Designing an antibody against a bacterial homeodomain protein

The target is a bacterial phBC6A51-type homeodomain-containing protein, possibly represented here by a single domain. The site is a mostly helical surface with many charged side chains.

Target sequence: MFIREGLKNKKTKINICNYLRGGLYKKDAAIMAGISEKTFYRWVEEDDSFDSQVEASILEYKHSLIQTLNLNAEKNGMLALQILKIRWPKEWTQPQD

The starting binder is an antibody Fv, a pair of heavy-chain and light-chain variable domains: VH: EVQLVESGGGLVQPKGSLKLSCAASGFIFGLKIMNWVRQAPGKGLEWVARILTDGPLTVTYYADSVKDRFTISRDDSQSMLYLQMNNLKTEDTAMYYCVRSGRSYWGQGTSVTVSS VL: DIQMTQSPASLSASVGETVTITCRASGNIDNRLAWFQQKQGKSPQLLVYNANKLLDGVPSRFSGSGSGTQYSLKINSLQPEDFGSYYCQHYDLDSWTFGGGTKLEIK

This is the structural model for those sequences.
Amino acid sequence: MFIREGLKNKKTKINICNYLRGGLYKKDAAIMAGISEKTFYRWVEEDDSFDSQVEASILEYKHSLIQTLNLNAEKNGMLALQILKIRWPKEWTQPQD
Amino acid sequence: EVQLVESGGGLVQPKGSLKLSCAASGFIFGLKIMNWVRQAPGKGLEWVARILTDGPLTVTYYADSVKDRFTISRDDSQSMLYLQMNNLKTEDTAMYYCVRSGRSYWGQGTSVTVSS
Amino acid sequence: DIQMTQSPASLSASVGETVTITCRASGNIDNRLAWFQQKQGKSPQLLVYNANKLLDGVPSRFSGSGSGTQYSLKINSLQPEDFGSYYCQHYDLDSWTFGGGTKLEIK
């Protein structure tokens, strides 16, 4: 019934976000959570809270990768320089005139 | 705040080409589906094309009226949406809007006139 | 290939009246329908999505209804700022389809 469908959808949306935090692409996260790509993008378009959670989940994954890079940069000056160039390009990628 | 600013419209002859641009700001551009919608003078709205990106995957969809003539593309690092229009016809004369899916944010449009 | 048939094409009404605009889809669209308002010289603005969900900030005198292939936008107690063009839109992953539009004019 209507209420049961809403609860299943809420749980499915949480599962999608967990897959996204693990690094799955949106299409694969939707499939793993048991819905079509069509349904996933419908929910993103219609549910602003879910759209925000999807964005946050993807950014959490990105943030975890950046943290991994930072840990490795402690032992590698070239990796640290690459991170500085990505984060502060105006300071580290433009030679002084 | 979300802003979409189109440019590149103008007067062009039939069978000519034109490239439209849309500069986006106020949101994470690469995470949103982007569209072009057009409106002929005094007429209704017509969807033209859309593009989505999911990691390395880029997917595009086109209205039948523009298929094989128009190409939608994006540069997520610069938050730019593009529409390459080739083999233009007088029926392509319209205001062209850059539109984000989800809450349907629209730019102010750029005008294209295809006239002999 | 969903076609959207919107009616009426034009409509004259007075301030304070209630009007209804309809949209018929060529097949079941499962409430994947939006309503837009376009004032002269401006970009369209979203009013309703998912057939009956009002966007935040849209006055409560607007309401959407319908299911399956038949949908309506109702505007209660028209105000001067409500005159303009209205469009229904079917949305899906691979396409958008707009209705032909309804021009709402002051009587």
């Amino acid at each position: 019934m209507f209420i049961r469908e809403g609860l299943k959808n809420k749980k499915t949306k949480i599962n999608i976000c967990n897959y996204l935090r693990g690094g799955l692409y949106k299409k694969d996260a939707a499939i793993m959570a048991g819905i079509s790509e069509k349904t996933f993008y419908r929910w993103v378009e219609e549910d602003d809270s879910f759209d925000s959670q999807v964005e946050a989940s993807i950014l959490e994954y990105k943030h975890s990768l950046i943290q991994t890079l930072n840990l490795n940069a402690e032992k590698n000056g070239m990796l640290a320089l690459q991170i500085l160039k990505i984060r502060w390009p105006k300071e580290w990628t433009q030679p002084q005139d | 705040e979300v802003q979409l600013v189109e440019s590149g419209g103008g007067l062009v002859q039939p069978k000519g080409s034109l490239k439209l641009s849309c500069a986006a700001s106020g949101f994470i551009f690469g995470l949103k589906i982007m569209n072009w919608v057009r409106q002929a003078p005094g007429k209704g709205l017509e969807w033209v094309a859309r593009i989505l990106t999911d990691g390395p995957l880029t997917v595009t969809y086109y209205a039948d009226s523009v298929k094989d003539r128009f190409t939608i593309s994006r540069d997520d690092s610069q938050s730019m949406l593009y529409l390459q229009m080739n083999n233009l016809k007088t029926e392509d004369t319209a205001m062209y809007y850059c539109v984000r899916s989800g809450r349907s944010y629209w730019g102010q449009g750029t005008s294209v006139t295809v006239s002999s | 290939d969903i076609q959207m048939t919107q009616s009426p094409a034009s409509l004259s009404a007075s301030v304070g009246e209630t009007v209804t605009i309809t949209c018929r889809a060529s097949g079941n669209i499962d409430n994947r329908l939006a309503w837009f308002q376009q004032k002269q010289g401006k970009s369209p603005q979203l009013l309703v999505y998912n057939a009956n969900k009002l966007l935040d900030g849209v006055p409560s005198r607007f309401s959407g209804s319908g299911s399956g292939t038949q949908y309506s936008l109702k505007i209660n107690s028209l105000q001067p700022e409500d005159f303009g063009s209205y469009y229904c839109q079917h949305y899906d992953l691979d396409s958008w389809t707009f209705g032909g539009g309804t021009k709402l004019e002051i009587k």

All structures and binding effects here are computed predictions, not laboratory measurements. Numbering runs sequentially along each chain, without an antibody numbering scheme. Each candidate is built from and compared with the working design, the best one so far.

What happens with heavy-chain Leu31Val and light-chain Tyr49Ile + Tyr91His? Leu31, in CDR-H1, rests against target Glu55 and Ile58. Framework Tyr49 lies against target Glu46, while Tyr91, in CDR-L3, contacts Glu45 and hydrogen-bonds to Glu46.

Prediction: The candidate ranks lower and is dropped. Val31 and His91 keep the old contacts, but Ile49 only grazes target Glu46, and light-chain Asn50 loses its hydrogen bond to target Arg42. These losses may outweigh new heavy-chain bonds to target Lys26, Glu45 and Glu55.

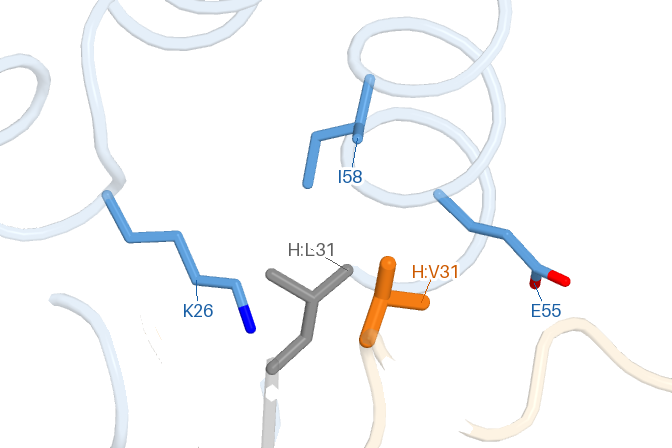
Heavy-chain Leu31Val near target Lys26, Glu55 and Ile58, with the old side chain gray, the new one orange and target residues blue. Here and below, any dashes link polar atoms that lie close in one sampled model; the text counts only contacts that most of the models share.

How does heavy-chain Leu31Ser + Arg103Lys fare with light-chain Tyr91Glu + Asp92Phe? Leu31 and Tyr91 have the contacts just described. Arg103, in CDR-H3, forms a salt bridge with target Asp48, and Asp92 forms one with target Lys38.

Prediction: It ranks far lower, with no reliable binding geometry. Plausibly, Glu91 is repelled by the target's glutamates and Phe92 forfeits a charge pair, but the effects cannot be separated.

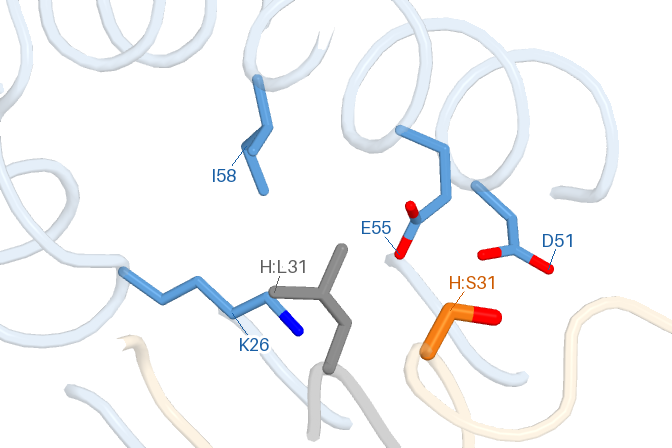
Heavy-chain Leu31Ser near target Lys26, Asp51, Glu55 and Ile58.

What about heavy-chain Pro56Gly with light-chain Tyr49Arg + Trp96Lys? Pro56, in CDR-H2, leans on target Tyr25. Tyr49 contacts target Glu46, and Trp96, in CDR-L3, just brushes Glu45.

Prediction: The mutations are predicted to stabilize the complex, and all enter the working design. Arg49 keeps the contact with target Glu46, hydrogen-bonds to the Glu45 backbone and pairs with Asp48. Lys96 and heavy-chain Arg50 form salt bridges with target Glu45, while Gly56 leaves Tyr25. Positive charges likely suit this acidic patch better than aromatic rings, though no mutation is tested alone.

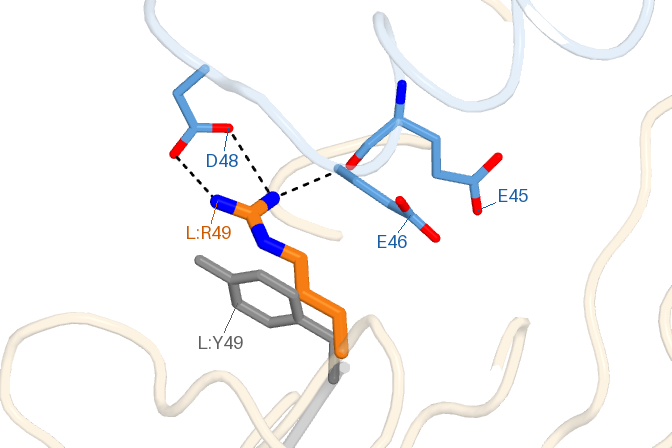
Light-chain Tyr49Arg near target Glu45, Glu46 and Asp48.

Where does heavy-chain Gly30Ser with light-chain Arg32Tyr + Asn50Gln + Asn52Lys rank? Arg32, in CDR-L1, presses against the similarly charged target Arg42. Asn50, in CDR-L2, hydrogen-bonds to that arginine and contacts target Glu46. Gly30 and Asn52 have no lasting contacts.

Prediction: This candidate ranks higher and becomes the working design. Tyr32 lies against target Arg42 and Glu46, Gln50 hydrogen-bonds to Glu46, and Ser30 and Lys52 make no steady contact. Light-chain Asp92 replaces Asp30 as the salt-bridge partner of Arg42. Relief of the repulsion between arginines probably contributes.

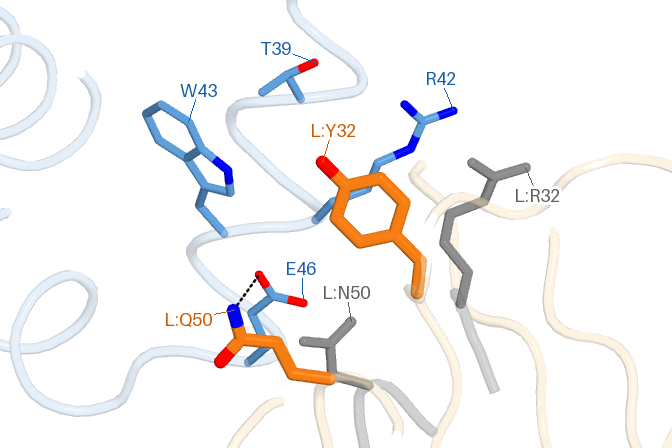
Light-chain Arg32Tyr + Asn50Gln near target Thr39, Arg42, Trp43 and Glu46.

What does heavy-chain Thr53Asn do? Thr53, in CDR-H2, hydrogen-bonds through its backbone to target Lys26.

Prediction: The rank is essentially unchanged, and Thr53 stays. Asn53 makes the same bond, presumably because either residue supplies the necessary backbone atoms.

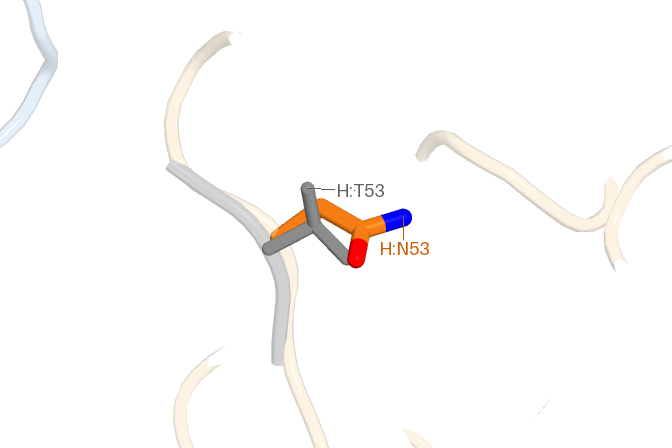
Heavy-chain Thr53Asn, with no target residue near enough to draw.

What follows from heavy-chain Ser101His with light-chain Tyr32Arg + Arg49Tyr + Gln50Asn? Ser101, in CDR-H3, hydrogen-bonds to target Glu45. Tyr32 contacts target Arg42 and Glu46, Arg49 engages Glu45, Glu46 and Asp48, and Gln50 bonds to Glu46.

Prediction: The set is predicted to destabilize the complex greatly. His101 contacts target Val44 instead of Glu45, Tyr49 retains only Glu46, and Arg32 again crowds Arg42. Asn50 and light-chain Asp30 regain bonds to Arg42, apparently too little to offset the repulsion and the weaker hold on the acidic patch.

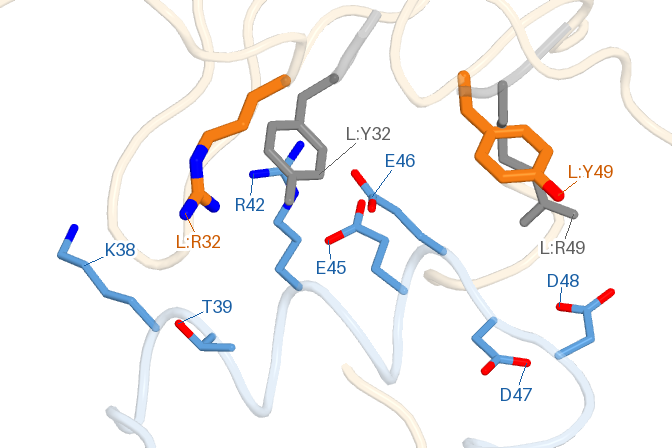
Light-chain Tyr32Arg + Arg49Tyr near target Lys38, Thr39, Arg42, Glu45, Glu46, Asp47 and Asp48.

How about heavy-chain Gly102Ser with light-chain Arg49Phe + Tyr91Glu? Gly102, in CDR-H3, skims target Val44, Glu45 and Asp48. Arg49 and Tyr91 both engage target Glu45 and Glu46, and Arg49 also pairs with Asp48.

Prediction: The candidate ranks far lower, and its placement on the target is uncertain. Removing a positive charge and adding a negative one beside the acidic patch is a likely cause.

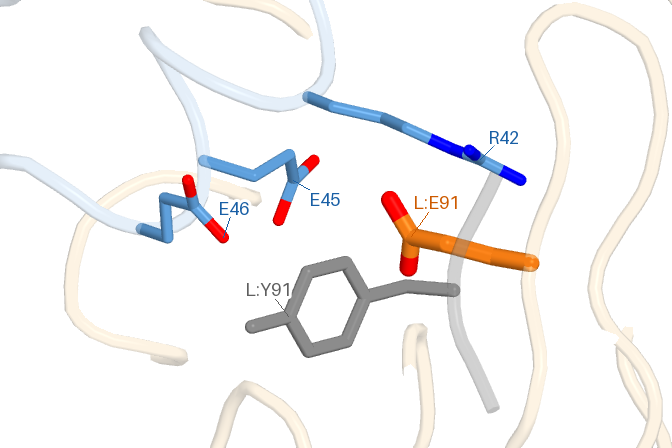
Light-chain Tyr91Glu near target Arg42, Glu45 and Glu46.

What is the effect of light-chain Asp92Trp alone? Asp92 now forms salt bridges with target Lys38 and Arg42.

Prediction: This mutation is predicted to destabilize the complex severely, leaving no dependable model of binding. A bulky, neutral ring cannot replace the carboxylate's charge pairing and may also fit poorly.

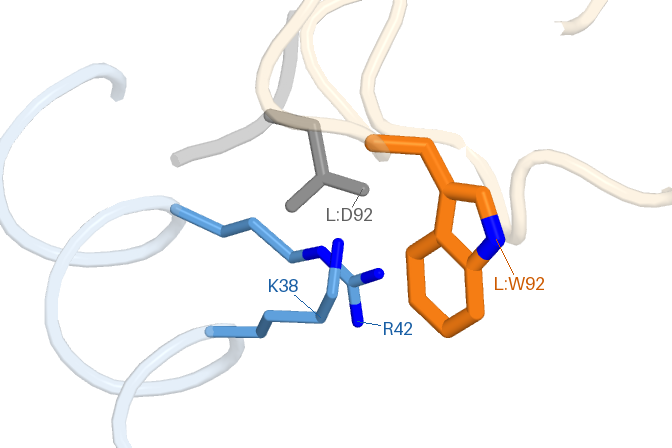
Light-chain Asp92Trp near target Lys38 and Arg42, with the variant superimposed on the working design's pose.

How does heavy-chain Leu52Tyr perform with light-chain Tyr91Arg + Asp94Asn? Leu52, in CDR-H2, sits against target Tyr41. Tyr91 contacts target Glu45 and bonds to Glu46, and Asp94, in CDR-L3, pairs with Lys38.

Prediction: It ranks lower. Tyr52 adds a hydrogen bond to target Glu37, and Arg91 forms salt bridges with Glu45 and Glu46. However, Asn94 lets go of Lys38, and heavy-chain Asp54 leaves Tyr25 and sits near the like charge of Glu37. These costs may exceed the gains.

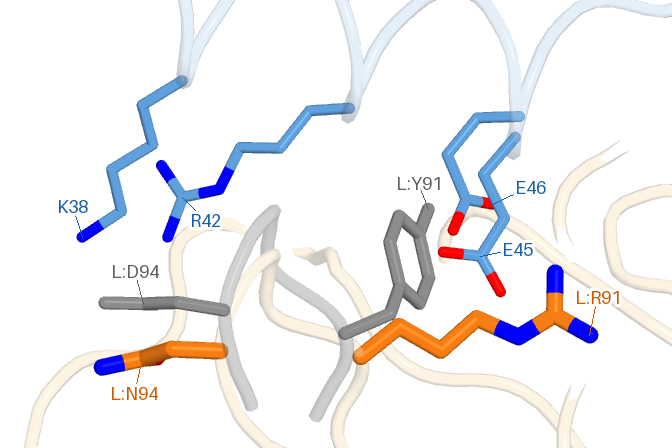
Light-chain Tyr91Arg + Asp94Asn near target Lys38, Arg42, Glu45 and Glu46.

What comes of heavy-chain Lys32His with light-chain Tyr32Glu + Leu93Phe? Lys32, in CDR-H1, pairs with target Asp51 and Glu55. Tyr32 contacts target Arg42 and Glu46, and Leu93, in CDR-L3, nestles against Glu37, Lys38 and Tyr41.

Prediction: The combination ranks far lower and cannot be placed with confidence. Mostly neutral histidine is a poor substitute for lysine's charge, and Glu32 could repel target Glu46, but neither explanation is isolated.

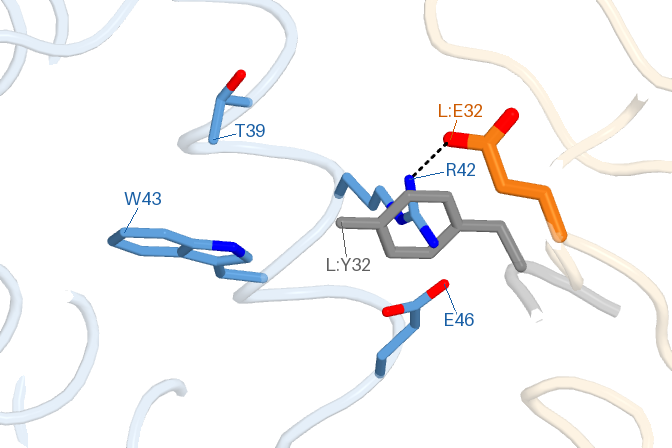
Light-chain Tyr32Glu near target Thr39, Arg42, Trp43 and Glu46.

What does heavy-chain Leu31Phe do? In the working design, Leu31 rests against target Glu55 and Leu59.

Prediction: The rank is about the same, so Leu31 remains. Phe31 keeps those contacts and reaches target Ile58, suggesting room for a larger hydrophobic group but little reward for it.

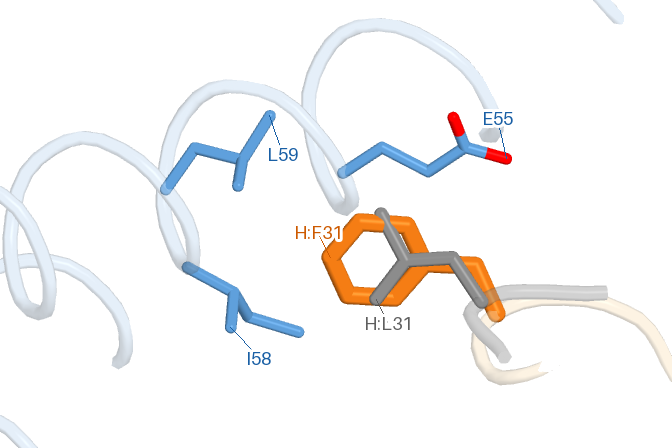
Heavy-chain Leu31Phe near target Glu55, Ile58 and Leu59.

And light-chain Asn31Asp? Asn31, in CDR-L1, has no persistent contact with the target.

Prediction: The ranking hardly moves, and Asn31 is kept. Asp31 also finds no partner, so its charge probably lies too far away to matter.

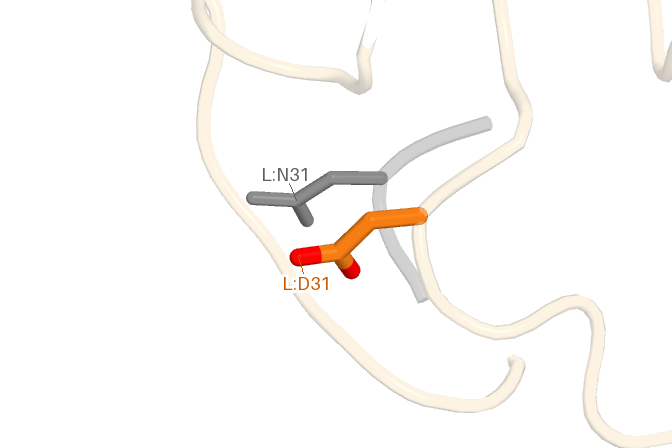
Light-chain Asn31Asp, with no target residue close enough to show.

Where does heavy-chain Ile28Val + Leu31Ile with light-chain Tyr32Thr + Asp92Ser land? Ile28, in CDR-H1, grazes target Leu59, and Leu31 contacts Glu55 and Leu59. Tyr32 spans target Arg42 and Glu46, while Asp92 pairs with Lys38 and Arg42.

Prediction: These mutations are predicted to destabilize the complex. Val28 and Ile31 gain backbone hydrogen bonds to target Glu55 and Lys26, respectively. But Thr32 reaches only Arg42, Ser92 loses its partners, and light-chain Asp94 releases Lys38. The light-chain losses likely dominate, even though light-chain Asp30 pairs with Arg42 again.

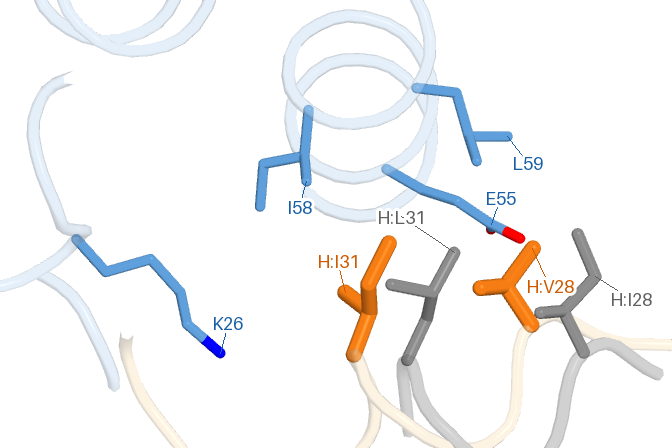
Heavy-chain Ile28Val + Leu31Ile near target Lys26, Glu55, Ile58 and Leu59.

What happens with heavy-chain Ile33Ser? Ile33, in CDR-H1, lies against the ring of target Tyr41.

Prediction: The candidate ranks higher and becomes the working design. Ser33 makes no steady contact, and heavy-chain Arg50 and Ser101 lose their bonds to target Glu45, while heavy-chain Gly55 gains a backbone hydrogen bond to target Tyr25. The smaller side chain may let the loops settle differently, but the contacts do not clearly explain the gain.

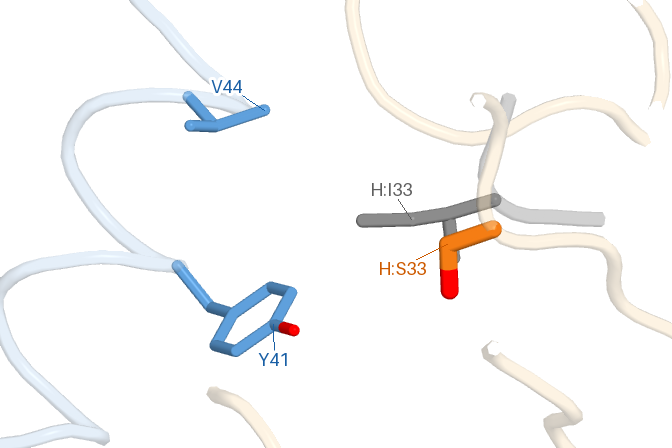
Heavy-chain Ile33Ser near target Tyr41 and Val44.

How does light-chain Tyr32Arg fare by itself? Tyr32 still rests against target Arg42 and Glu46.

Prediction: It ranks lower, although heavy-chain Arg50 and light-chain Gln50 regain bonds to target Glu45 and Glu46, respectively. Arg32 loses the Glu46 contact and puts its positive charge beside Arg42. This isolated mutation supports the inference that a neutral ring suits the position better.

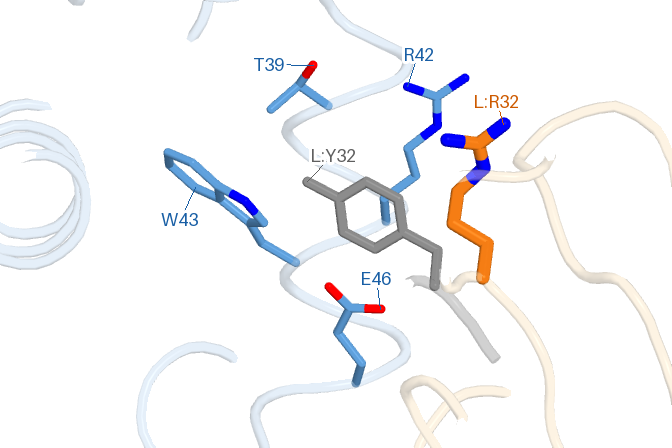
Light-chain Tyr32Arg near target Thr39, Arg42, Trp43 and Glu46.

What about heavy-chain Asp54Asn + Leu57Val + Gly102Arg with light-chain Tyr32Phe? Asp54, in CDR-H2, contacts target Tyr25 and bonds to the backbone of Lys26 and Lys27, though near the like charge of Glu37. Leu57 brushes target Tyr25, the Gly102 backbone bonds to Glu45, and Tyr32 contacts Arg42 and Glu46.

Prediction: The candidate ranks far lower, with no trustworthy bound arrangement. Asparagine may accept the backbone bonds less well, or arginine may not fit in glycine's place, but the cause is unresolved.

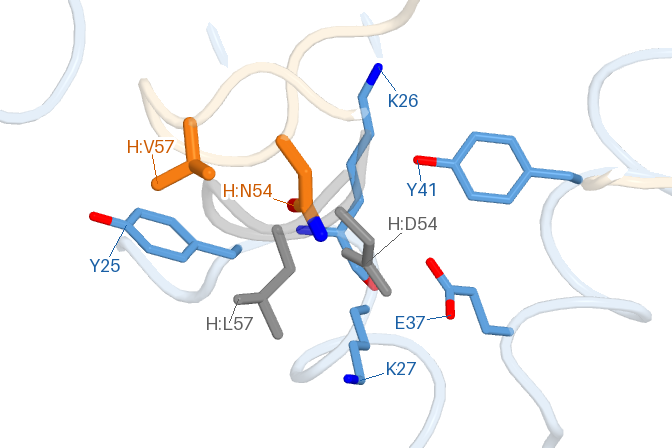
Heavy-chain Asp54Asn + Leu57Val near target Tyr25, Lys26, Lys27, Glu37 and Tyr41.

What results from heavy-chain Gly56Pro with light-chain Tyr32Arg + Arg49Tyr? Gly56 has no lasting contact, Tyr32 spans target Arg42 and Glu46, and Arg49 engages Glu45, Glu46 and Asp48.

Prediction: A large destabilization of the complex is predicted. Pro56 regains target Tyr25, but Arg32 crowds Arg42, Tyr49 keeps only Glu46, and heavy-chain Gly55 and Gly102 lose their backbone bonds. The drop exceeds that for Tyr32Arg alone, implicating one or both of the other mutations.

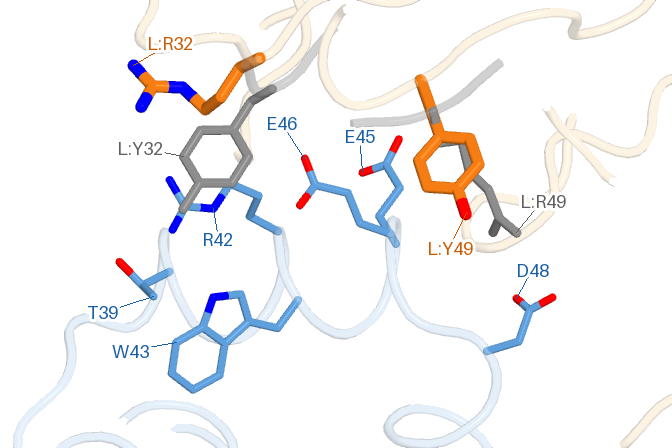
Light-chain Tyr32Arg + Arg49Tyr near target Thr39, Arg42, Trp43, Glu45, Glu46 and Asp48.

The best design overall carries heavy-chain Gly30Ser + Ile33Ser + Pro56Gly and light-chain Arg32Tyr + Tyr49Arg + Asn50Gln + Asn52Lys + Trp96Lys. It ranks far higher than the start, and its interface is predicted with confidence.

Final sequence: VH: EVQLVESGGGLVQPKGSLKLSCAASGFIFSLKSMNWVRQAPGKGLEWVARILTDGGLTVTYYADSVKDRFTISRDDSQSMLYLQMNNLKTEDTAMYYCVRSGRSYWGQGTSVTVSS VL: DIQMTQSPASLSASVGETVTITCRASGNIDNYLAWFQQKQGKSPQLLVRQAKKLLDGVPSRFSGSGSGTQYSLKINSLQPEDFGSYYCQHYDLDSKTFGGGTKLEIK

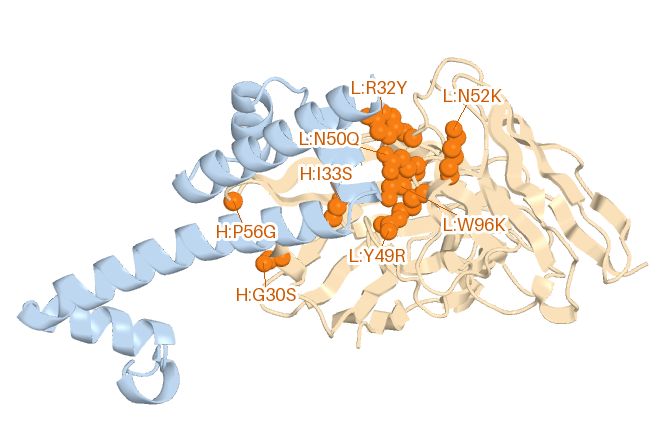
The whole final complex, with the target pale blue, the binder pale orange and side chains that differ from the start as orange spheres.

The predictions favor a binder that matches this target's charges patch by patch. Target Glu45, Glu46 and Asp48 suit light-chain Arg49 and Lys96, supported by Tyr91 and Gln50, while target Asp51 and Glu55 pair with heavy-chain Lys32. Target Lys38 and Arg42 call for acidic partners, light-chain Asp92 and Asp94, with neutral, aromatic Tyr32 alongside.

Around these charges, the models favor hydrophobic side chains at heavy-chain 31 and 52 and light-chain 93, small Ser33 in the heavy chain, and a CDR-H2 loop whose Asp54 bonds to the target backbone at Lys26 and Lys27. They argue most directly against arginine at light-chain 32 and tryptophan in place of Asp92. With less certainty, since these mutations come in groups, they also disfavor glutamate at light-chain 91 and giving up the positive charge at light-chain 49.